The target is an HNH domain-containing protein from Bacteria, and the sequence shown may be only one domain of it. HNH domains are best known from nucleases.

Target sequence: MIKIKKRAKPQILRDNAQQWTSEYLTALQQKNPVPNHIKYRYQNSEIKDALEEETSGKCAYCESKFKHIAFGDIEHILPKNKNARPELYVEWTNLTLSCEVCNRINKNDYYNPFDPLINPIEDEPDKYLMALGPFIYQVPGERKGEISIAILDLNRSDLIERRKEKIENLLPLVDKWKKETNETYKKLLHSQIKKEADSDKEFSFVISSYLKLINFYN

The binder is a minibinder of 68 residues.

Starting binder sequence: RDELERRIEAPLDYLKPQSRSRHGGHSSDYSKRYRRMIKGLEELLDLMDDDDSTMDNSDILVLIIAIF

Computed backbone of the complex, before any changes:
Amino acid sequence: MIKIKKRAKPQILRDNAQQWTSEYLTALQQKNPVPNHIKYRYQNSEIKDALEEETSGKCAYCESKFKHIAFGDIEHILPKNKNARPELYVEWTNLTLSCEVCNRINKNDYYNPFDPLINPIEDEPDKYLMALGPFIYQVPGERKGEISIAILDLNRSDLIERRKEKIENLLPLVDKWKKETNETYKKLLHSQIKKEADSDKEFSFVISSYLKLINFYN
Amino acid sequence: RDELERRIEAPLDYLKPQSRSRHGGHSSDYSKRYRRMIKGLEELLDLMDDDDSTMDNSDILVLIIAIF
């Protein structure tokens, strides 16, 4: 999980967010379920394209890349249900992109203002989380980190194996860089390795943590 | 070296309670994995206490990745 920088609000939300929120809140007061044409109005290609750009097509929580989802899981960081924050239904800073496992399966409608999850837009995730190779753990004493790992299942087997594979694919290049004596070629290798920690890369949090622990930046 | 040892020790303080916890009836799979991770990290810390060790942080992290 890395910090996400919000980009400009899409025109469709600048024009419609107030009306859409009012209609959604009115529909929630009824005894019947919210009609689908109100409930899913935010599932719009302009909104999703803007979210894909700012997330680099990654899950906001686990950093898995979306390669094949045209209208995937637009995530409400604070849930839209009646007992949570329905007034934030289309608030731009409450919208992000998440994978099905993090959103629908694990987080779902989890809402506890006394034990909140890390908000990757409002918080600094590296204040709460650390990595040891492919394994993510909380900064000691940071309850937000502990709760986020548990609720989102951030060490589930598929994530551990994919993070491990990402690090293992980097190992031959790191070894070559360490052994290189030609100063120009060593700088090129260093630059190539450094790019794998960029915020647009899959699992950039664990790669950045790995590179720090091997003294790559010294 | 001392920084990496602290980074190994911190997860042990997390993992040891979790190895005994229950996760909604899924405890046996997580507990077995966490016990393996604990054992591997404790063995690695014992190896790092050897004054004759020539491993750098990169070598140690290869072993850490293999543990998980």

The site on the target joins a largely hydrophobic strand region, with Leu132, Phe135 and Tyr137, to helical surfaces around Ile160 to Lys178 and to the C-terminal residues Tyr210, Leu213 and Ile214. In the starting design, helix 1 of the binder covers the strand region through Ile8, Pro11, Tyr14 and Leu15. Helix 3 places Leu61, Val62 and Ile65 against the target's helices, while Arg33 on helix 2 hydrogen-bonds to the target's Ser157. Structures and binding effects alike are computed here, not measured. The starting design is the first reference, and a later design replaces the reference only if it is predicted to bind better.

The first design carries R7W and L15F, both on helix 1. What this pair does to binding, relative to the reference, is predicted to be a large reduction. Arg7 rests on the target's Met130 and Leu213, and Leu15 on its Phe135; neither new aromatic residue settles into a reliable modelled position. The added bulk may be hard to accommodate, but the two mutations cannot be separated. The reference stays.

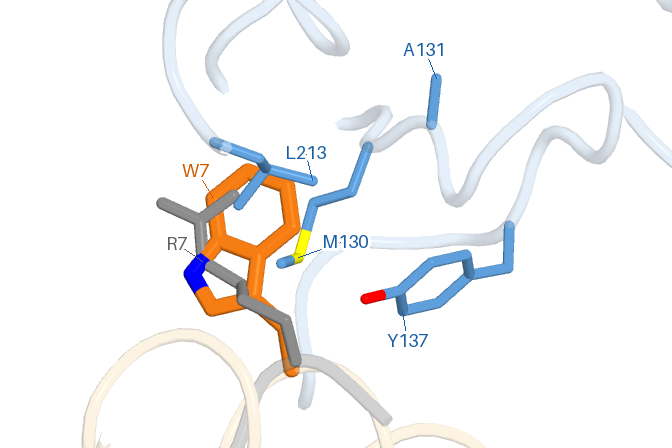
R7W on the binder, with the old side chain in gray, the new one in orange and the target's Met130, Ala131, Tyr137 and Leu213 in blue. Throughout, dashed lines are the polar contacts of just the one model drawn; the text goes by what most predictions agree on, which may be fewer bonds.

The second design combines R7L on helix 1 with S58W on helix 3. The pair is expected to weaken the complex with the target, and it is set aside. Leu7 keeps Leu213 but loses Met130. Trp58 adds Val174 to the Lys178 and Ile214 contacts of Ser58, yet Ile8, Asn57 and Val62 of the binder all lose target contacts. One inference is that the large indole disturbs its neighbors.

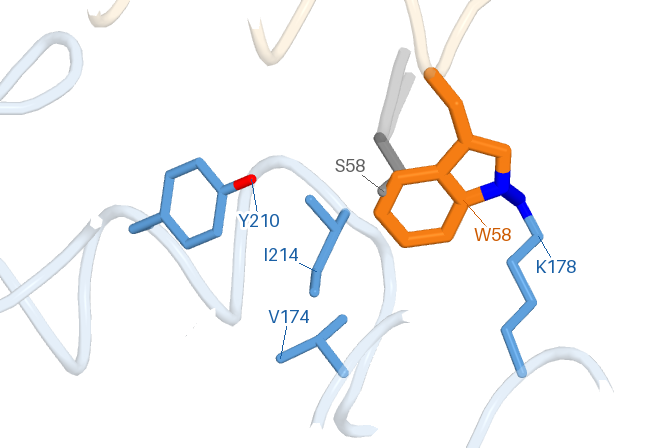
S58W on the binder, beside the target's Val174, Lys178, Tyr210 and Ile214.

The next design carries R7A alone. With it, the binder forms a predicted interaction with the target that is stronger than that of the reference. Ala7 only grazes Leu132, Tyr137 and Leu213, whereas Leu41 gains contact with Leu132 and Asn57 with Ile214. Removing a long, charged side chain from a mostly hydrophobic patch plausibly helps. R7A is carried forward.

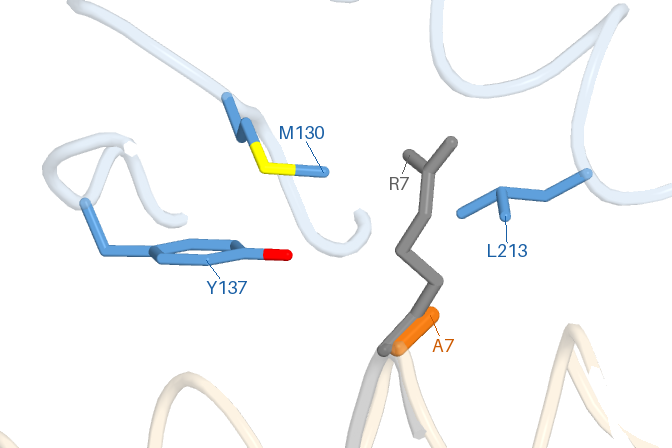
R7A on the binder, facing the target's Met130, Tyr137 and Leu213.

R33H on helix 2 and N57R on helix 3 come next; their predicted standing against the reference is far below it. His33 has no lasting target contact in place of Arg33's hydrogen bond to Ser157. Arg57 keeps the side-chain hydrogen bond to the backbone of Leu213, but exchanges Ile214 for Leu213 and Asn215. The salt bridge from the binder's Asp59 to Lys178 also disappears. The shorter histidine may simply not reach, though the pair leaves the blame shared. The reference is unchanged.

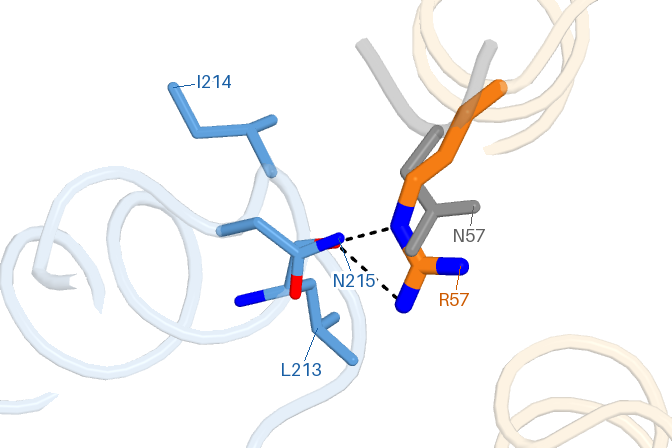
N57R on the binder, near the target's Leu213, Ile214 and Asn215.

If A10L on helix 1 and L61Y on helix 3 are introduced, the predicted verdict for binding is improvement. Leu10 reaches Met130 as well as the Tyr137 already touched by Ala10. Tyr61 retains Leu61's contacts with Tyr210, Leu213 and Ile214, and adds both contact with Gly133 and a hydrogen bond to its backbone. Tyrosine offers a hydroxyl that leucine lacks, which may contribute, but the gain belongs to the pair. Both mutations enter the reference.

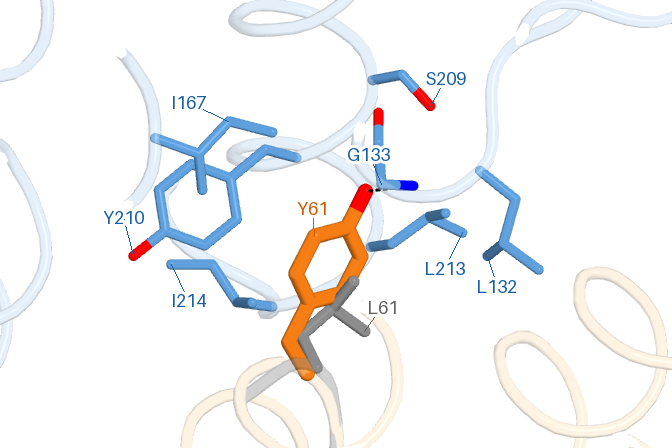
L61Y on the binder, among the target's Leu132, Gly133, Ile167, Ser209, Tyr210, Leu213 and Ile214.

Against the target, R33F on helix 2 makes for a worse binder, by prediction, and is not kept. In the current reference, Arg33 hydrogen-bonds to the backbone of the target's Asn155; Phe33 merely brushes Ile160. The hydrogen bond from Tyr30 to Asp153 is also lost, despite new contacts from Glu3 and Leu41. Phenylalanine's side chain cannot hydrogen-bond as arginine's does, a likely part of the cost.

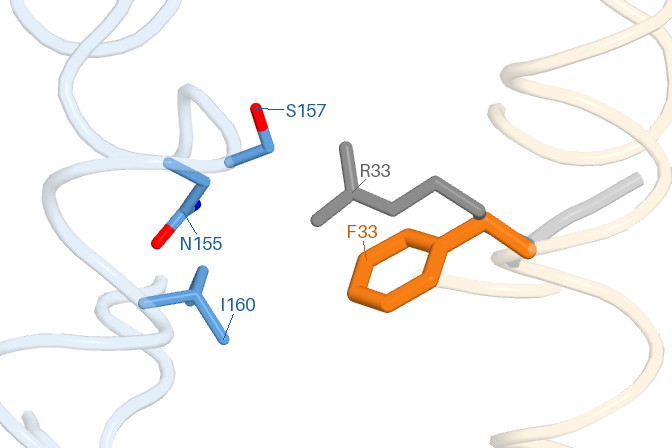
R33F on the binder, with the target's Asn155, Ser157 and Ile160.

P11I on helix 1 is then paired with N57V on helix 3. What this variant does to binding, relative to the reference, is predicted to be a large reduction, so it is dropped. Ile11 holds Leu132 and Tyr137 and gains Phe135. Val57 keeps Ile214 but loses the hydrogen bond to the backbone of Leu213, and Leu4 and Ala7 lose their contacts with the Leu213 side. Valine's nonpolar side chain cannot replace that bond, which may matter here, although neither mutation is isolated.

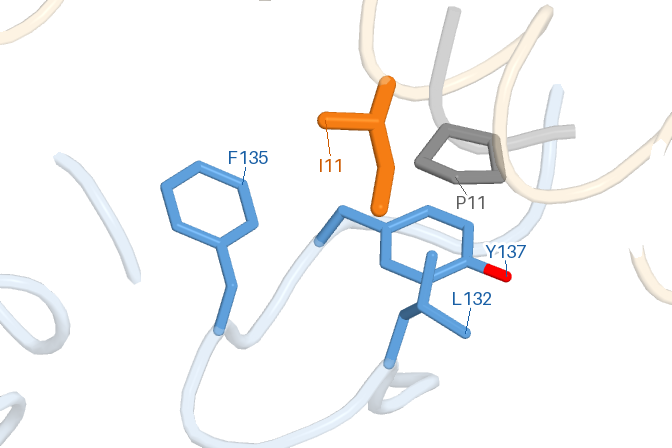
P11I on the binder, against the target's Leu132, Phe135 and Tyr137.

I65V, on helix 3, is expected to leave the complex with the target unchanged, and the reference stands. Val65 still meets Lys164, Ile167 and Glu168 but no longer Leu171, while Leu41 regains Leu132. Valine is one carbon smaller and equally nonpolar, consistent with so small an effect.

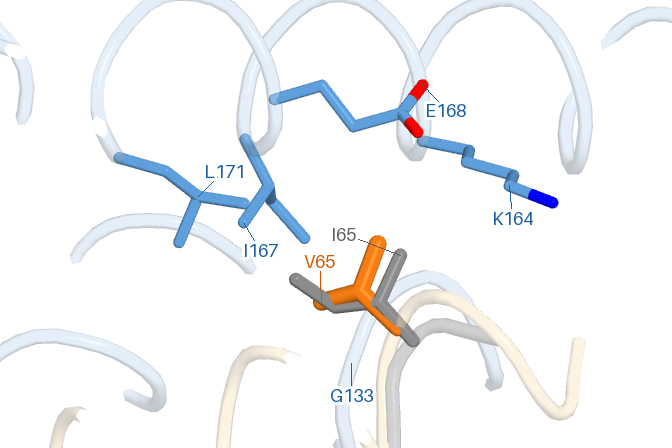
I65V on the binder, near the target's Gly133, Lys164, Ile167, Glu168 and Leu171.

Carrying Y34H on helix 2, the binder forms a predicted interaction with the target that is weaker than that of the reference, which therefore remains. Tyr34 lies against Phe135; His34 finds no lasting partner. Tyr14 loses Tyr137 and Ile149, and Tyr30 loses its hydrogen bond to Asp153, against small gains from Glu3, Leu41 and Ser58. Histidine is smaller and more polar than tyrosine, and so probably a poorer match for Phe135.

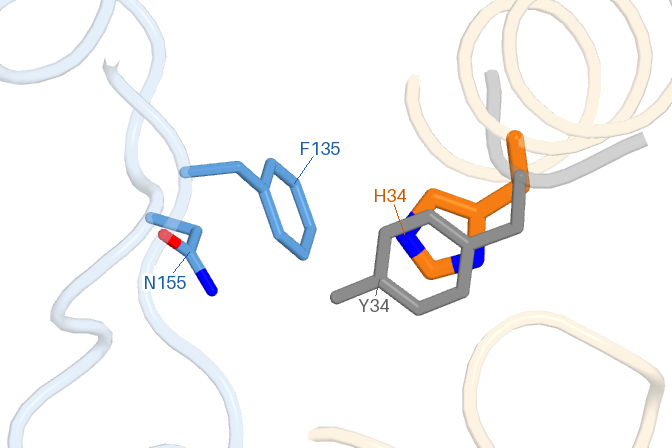
Y34H on the binder, with the target's Phe135 and Asn155.

A7T on helix 1 and S58A on helix 3 form the next pair; their predicted standing against the reference is below it, and neither is retained. Thr7 keeps Leu213, and the binder's own backbone at this position hydrogen-bonds to Tyr137. Ala58 gives up the serine's hydrogen bond to Lys178 but still touches Lys178 and Ile214. Leu10, Pro11 and Tyr14 each lose a strand contact, perhaps because threonine is bulkier than alanine.

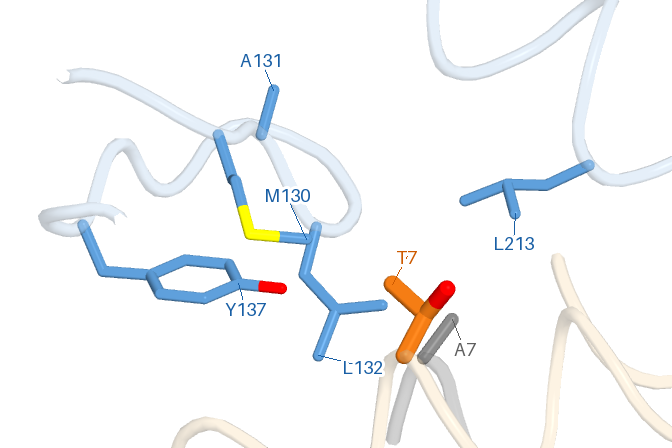
A7T on the binder, facing the target's Met130, Ala131, Leu132, Tyr137 and Leu213.

If L4M on helix 1 is introduced together with S58A, the predicted verdict for binding is no change, and the reference is kept. Met4 touches Leu213 just as Leu4 does, and Ala58 again loses only the hydrogen bond to Lys178. Methionine and leucine are both nonpolar and similar in size, which fits the result. Since S58A is tolerated here, threonine at position 7 becomes the likelier source of the preceding loss.

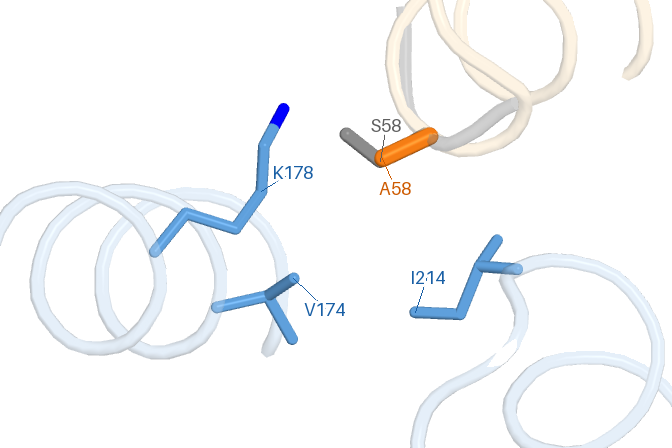
S58A on the binder, near the target's Val174, Lys178 and Ile214.

Against the target, P11V on helix 1 and M37F on helix 2 together make for a better binder, by prediction. Val11 keeps Leu132 and Tyr137 and adds Phe135, and Phe37 stays on Phe135 where Met37 was. An aromatic pair at Phe135 may be favorable, but the contribution of each mutation is unresolved: Ile11 made the same contacts as Val11 in a much weaker design that also carried N57V. Both mutations are carried forward.

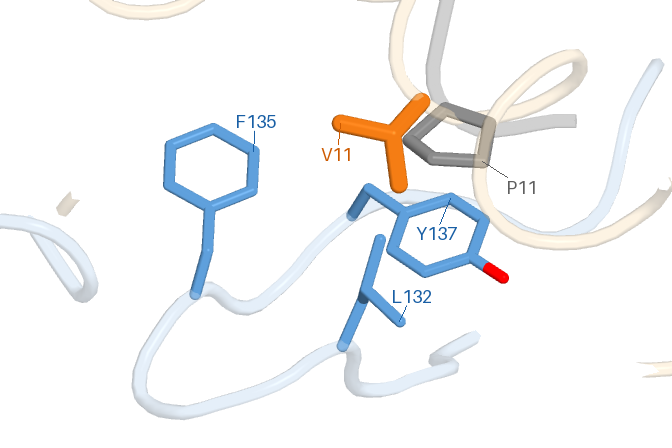
P11V on the binder, against the target's Leu132, Phe135 and Tyr137.

S58A is now tested alone on helix 3. What it does to binding, relative to the new reference, is predicted to be essentially nothing, and Ser58 stays. Ala58 preserves the contacts with Lys178 and Ile214 and loses only the hydrogen bond to Lys178. That bond, at the polar end of the site, appears to add little.

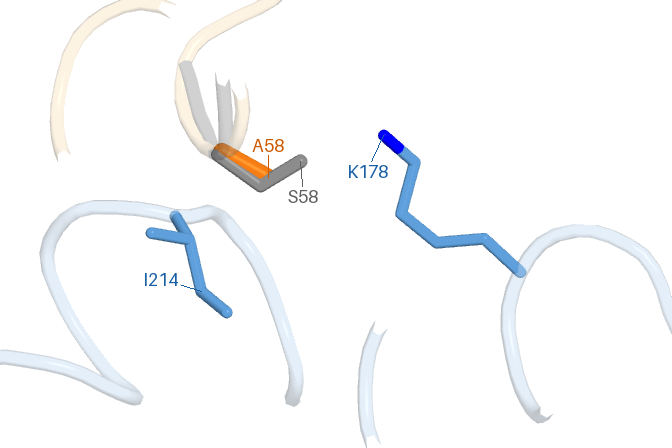
S58A on the binder, beside the target's Lys178 and Ile214.

A7L on helix 1, with D56Y in the loop before helix 3, is expected to weaken the complex with the target greatly. Leu7 settles on Leu213, but Tyr56 scarcely meets Lys178, where Asp56 forms a salt bridge. Glu3 also loses its salt bridge to Lys212, and Tyr14 its contact with Ile149. Loss of opposite charge near the lysines is a plausible cause, not separable from the effect of Leu7. The reference holds.

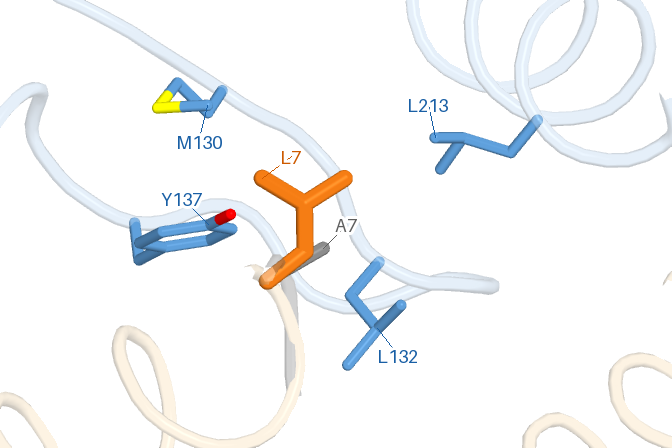
A7L on the binder, facing the target's Met130, Leu132, Tyr137 and Leu213.

Carrying G25Y on helix 2, the binder forms a predicted interaction with the target that matches that of the reference, which is retained. Gly25 has no lasting target contact; Tyr25 reaches Ala150 and Ile151. The contacts do not explain why this addition brings no gain.

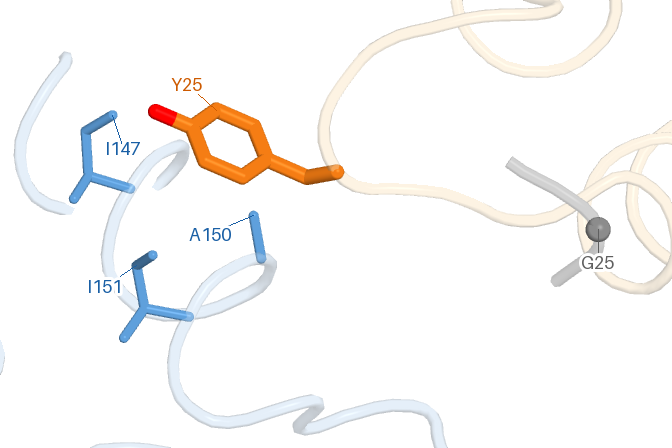
G25Y on the binder, with the old binder laid onto the new pose and the target's Ile147, Ala150 and Ile151 drawn.

I65V returns on the later reference, and its predicted standing is level with it. As before, Val65 gives up Leu171 and keeps Lys164, Ile167 and Glu168. The small loss of nonpolar surface again seems tolerable, and Ile65 remains.

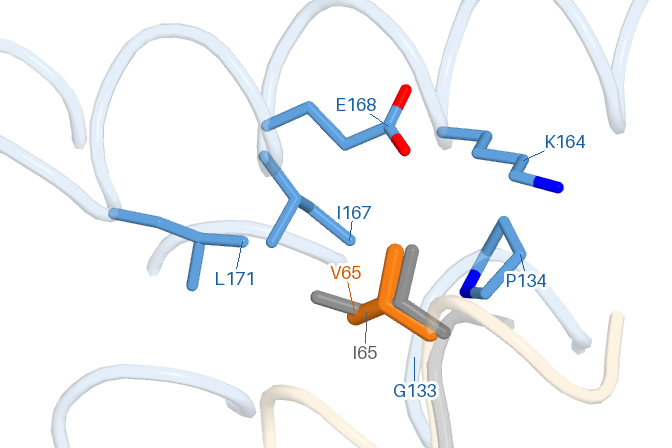
I65V on the binder, near the target's Gly133, Pro134, Lys164, Ile167, Glu168 and Leu171.

If I64V, also on helix 3, is introduced, the predicted verdict for binding is no change. Val64 rests on Leu132 as Ile64 does; Phe68 gains Leu132 while Tyr14 loses Ile149. The close similarity of the two side chains fits this outcome, and the reference is not replaced.

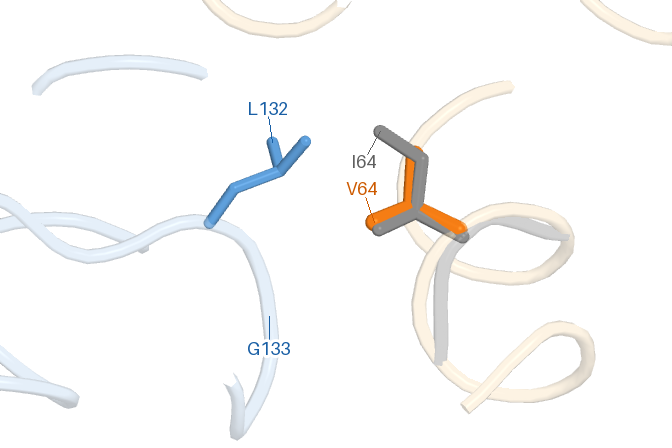
I64V on the binder, with the target's Leu132 and Gly133.

Finally, L10Q on helix 1 joins I65V on helix 3. Against the target, the pair makes for an unchanged binder, by prediction. Gln10 keeps Tyr137 and Pro140 and adds a hydrogen bond to Tyr137, while Val65 again loses Leu171. The polar amide may offset the loss of leucine's nonpolar surface. Neither mutation is adopted.

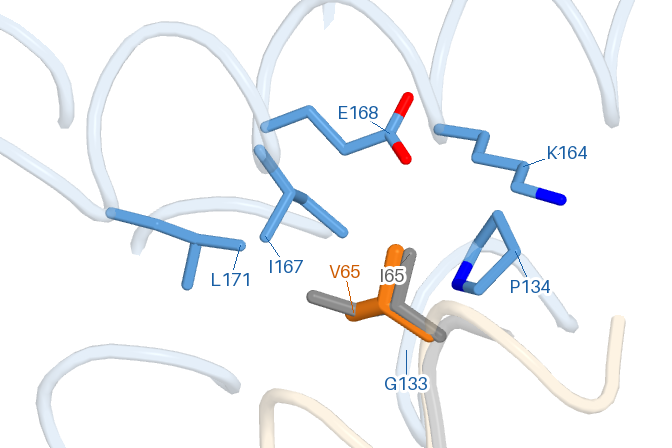
I65V on the binder, in the design that also carries L10Q, near the target's Gly133, Pro134, Lys164, Ile167, Glu168 and Leu171.

The overall best is thus the design that introduced P11V and M37F on top of R7A, A10L and L61Y. It is predicted to bind far better than the starting design.

Final binder sequence: RDELERAIELVLDYLKPQSRSRHGGHSSDYSKRYRRFIKGLEELLDLMDDDDSTMDNSDIYVLIIAIF

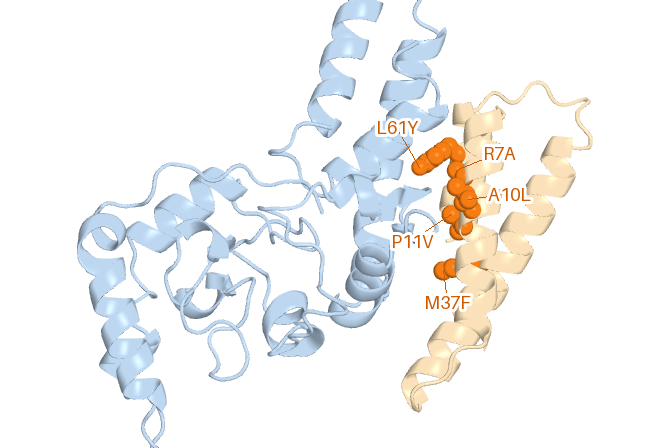
The whole final complex, with the target in pale blue, the binder in pale orange and the side chains that differ from the start as orange spheres.

Taken together, the predictions favor a binder that matches a hydrophobic strand region and meets a few polar groups at its edges. On helix 1, position 7 calls for a small residue: alanine alone improves on arginine, and no design with tryptophan, leucine or threonine there gains, although each of those came with a second mutation. Position 11 accepts valine over Leu132, Phe135 and Tyr137, and position 37 accepts phenylalanine on Phe135, but their shared gain is not divided. Position 10 tolerates leucine or glutamine beside Tyr137.

On helix 2, Arg33 and Tyr34 are best kept, the first for its hydrogen bond to the backbone of Asn155, the second for its aromatic contact with Phe135. On helix 3, tyrosine at 61 suits Gly133 and the C-terminal residues, though its benefit arrived together with Leu10. Positions 64 and 65 need a branched nonpolar side chain, and valine serves about as well as isoleucine. Position 58 tolerates alanine. Asn57 and the acidic Asp56, which faces Lys178, are prudent to keep, since every design that changes them is predicted to be much weaker, always with another mutation present. What the predictions advise against is bulk at position 7 and the loss of the polar or aromatic partners on helix 2.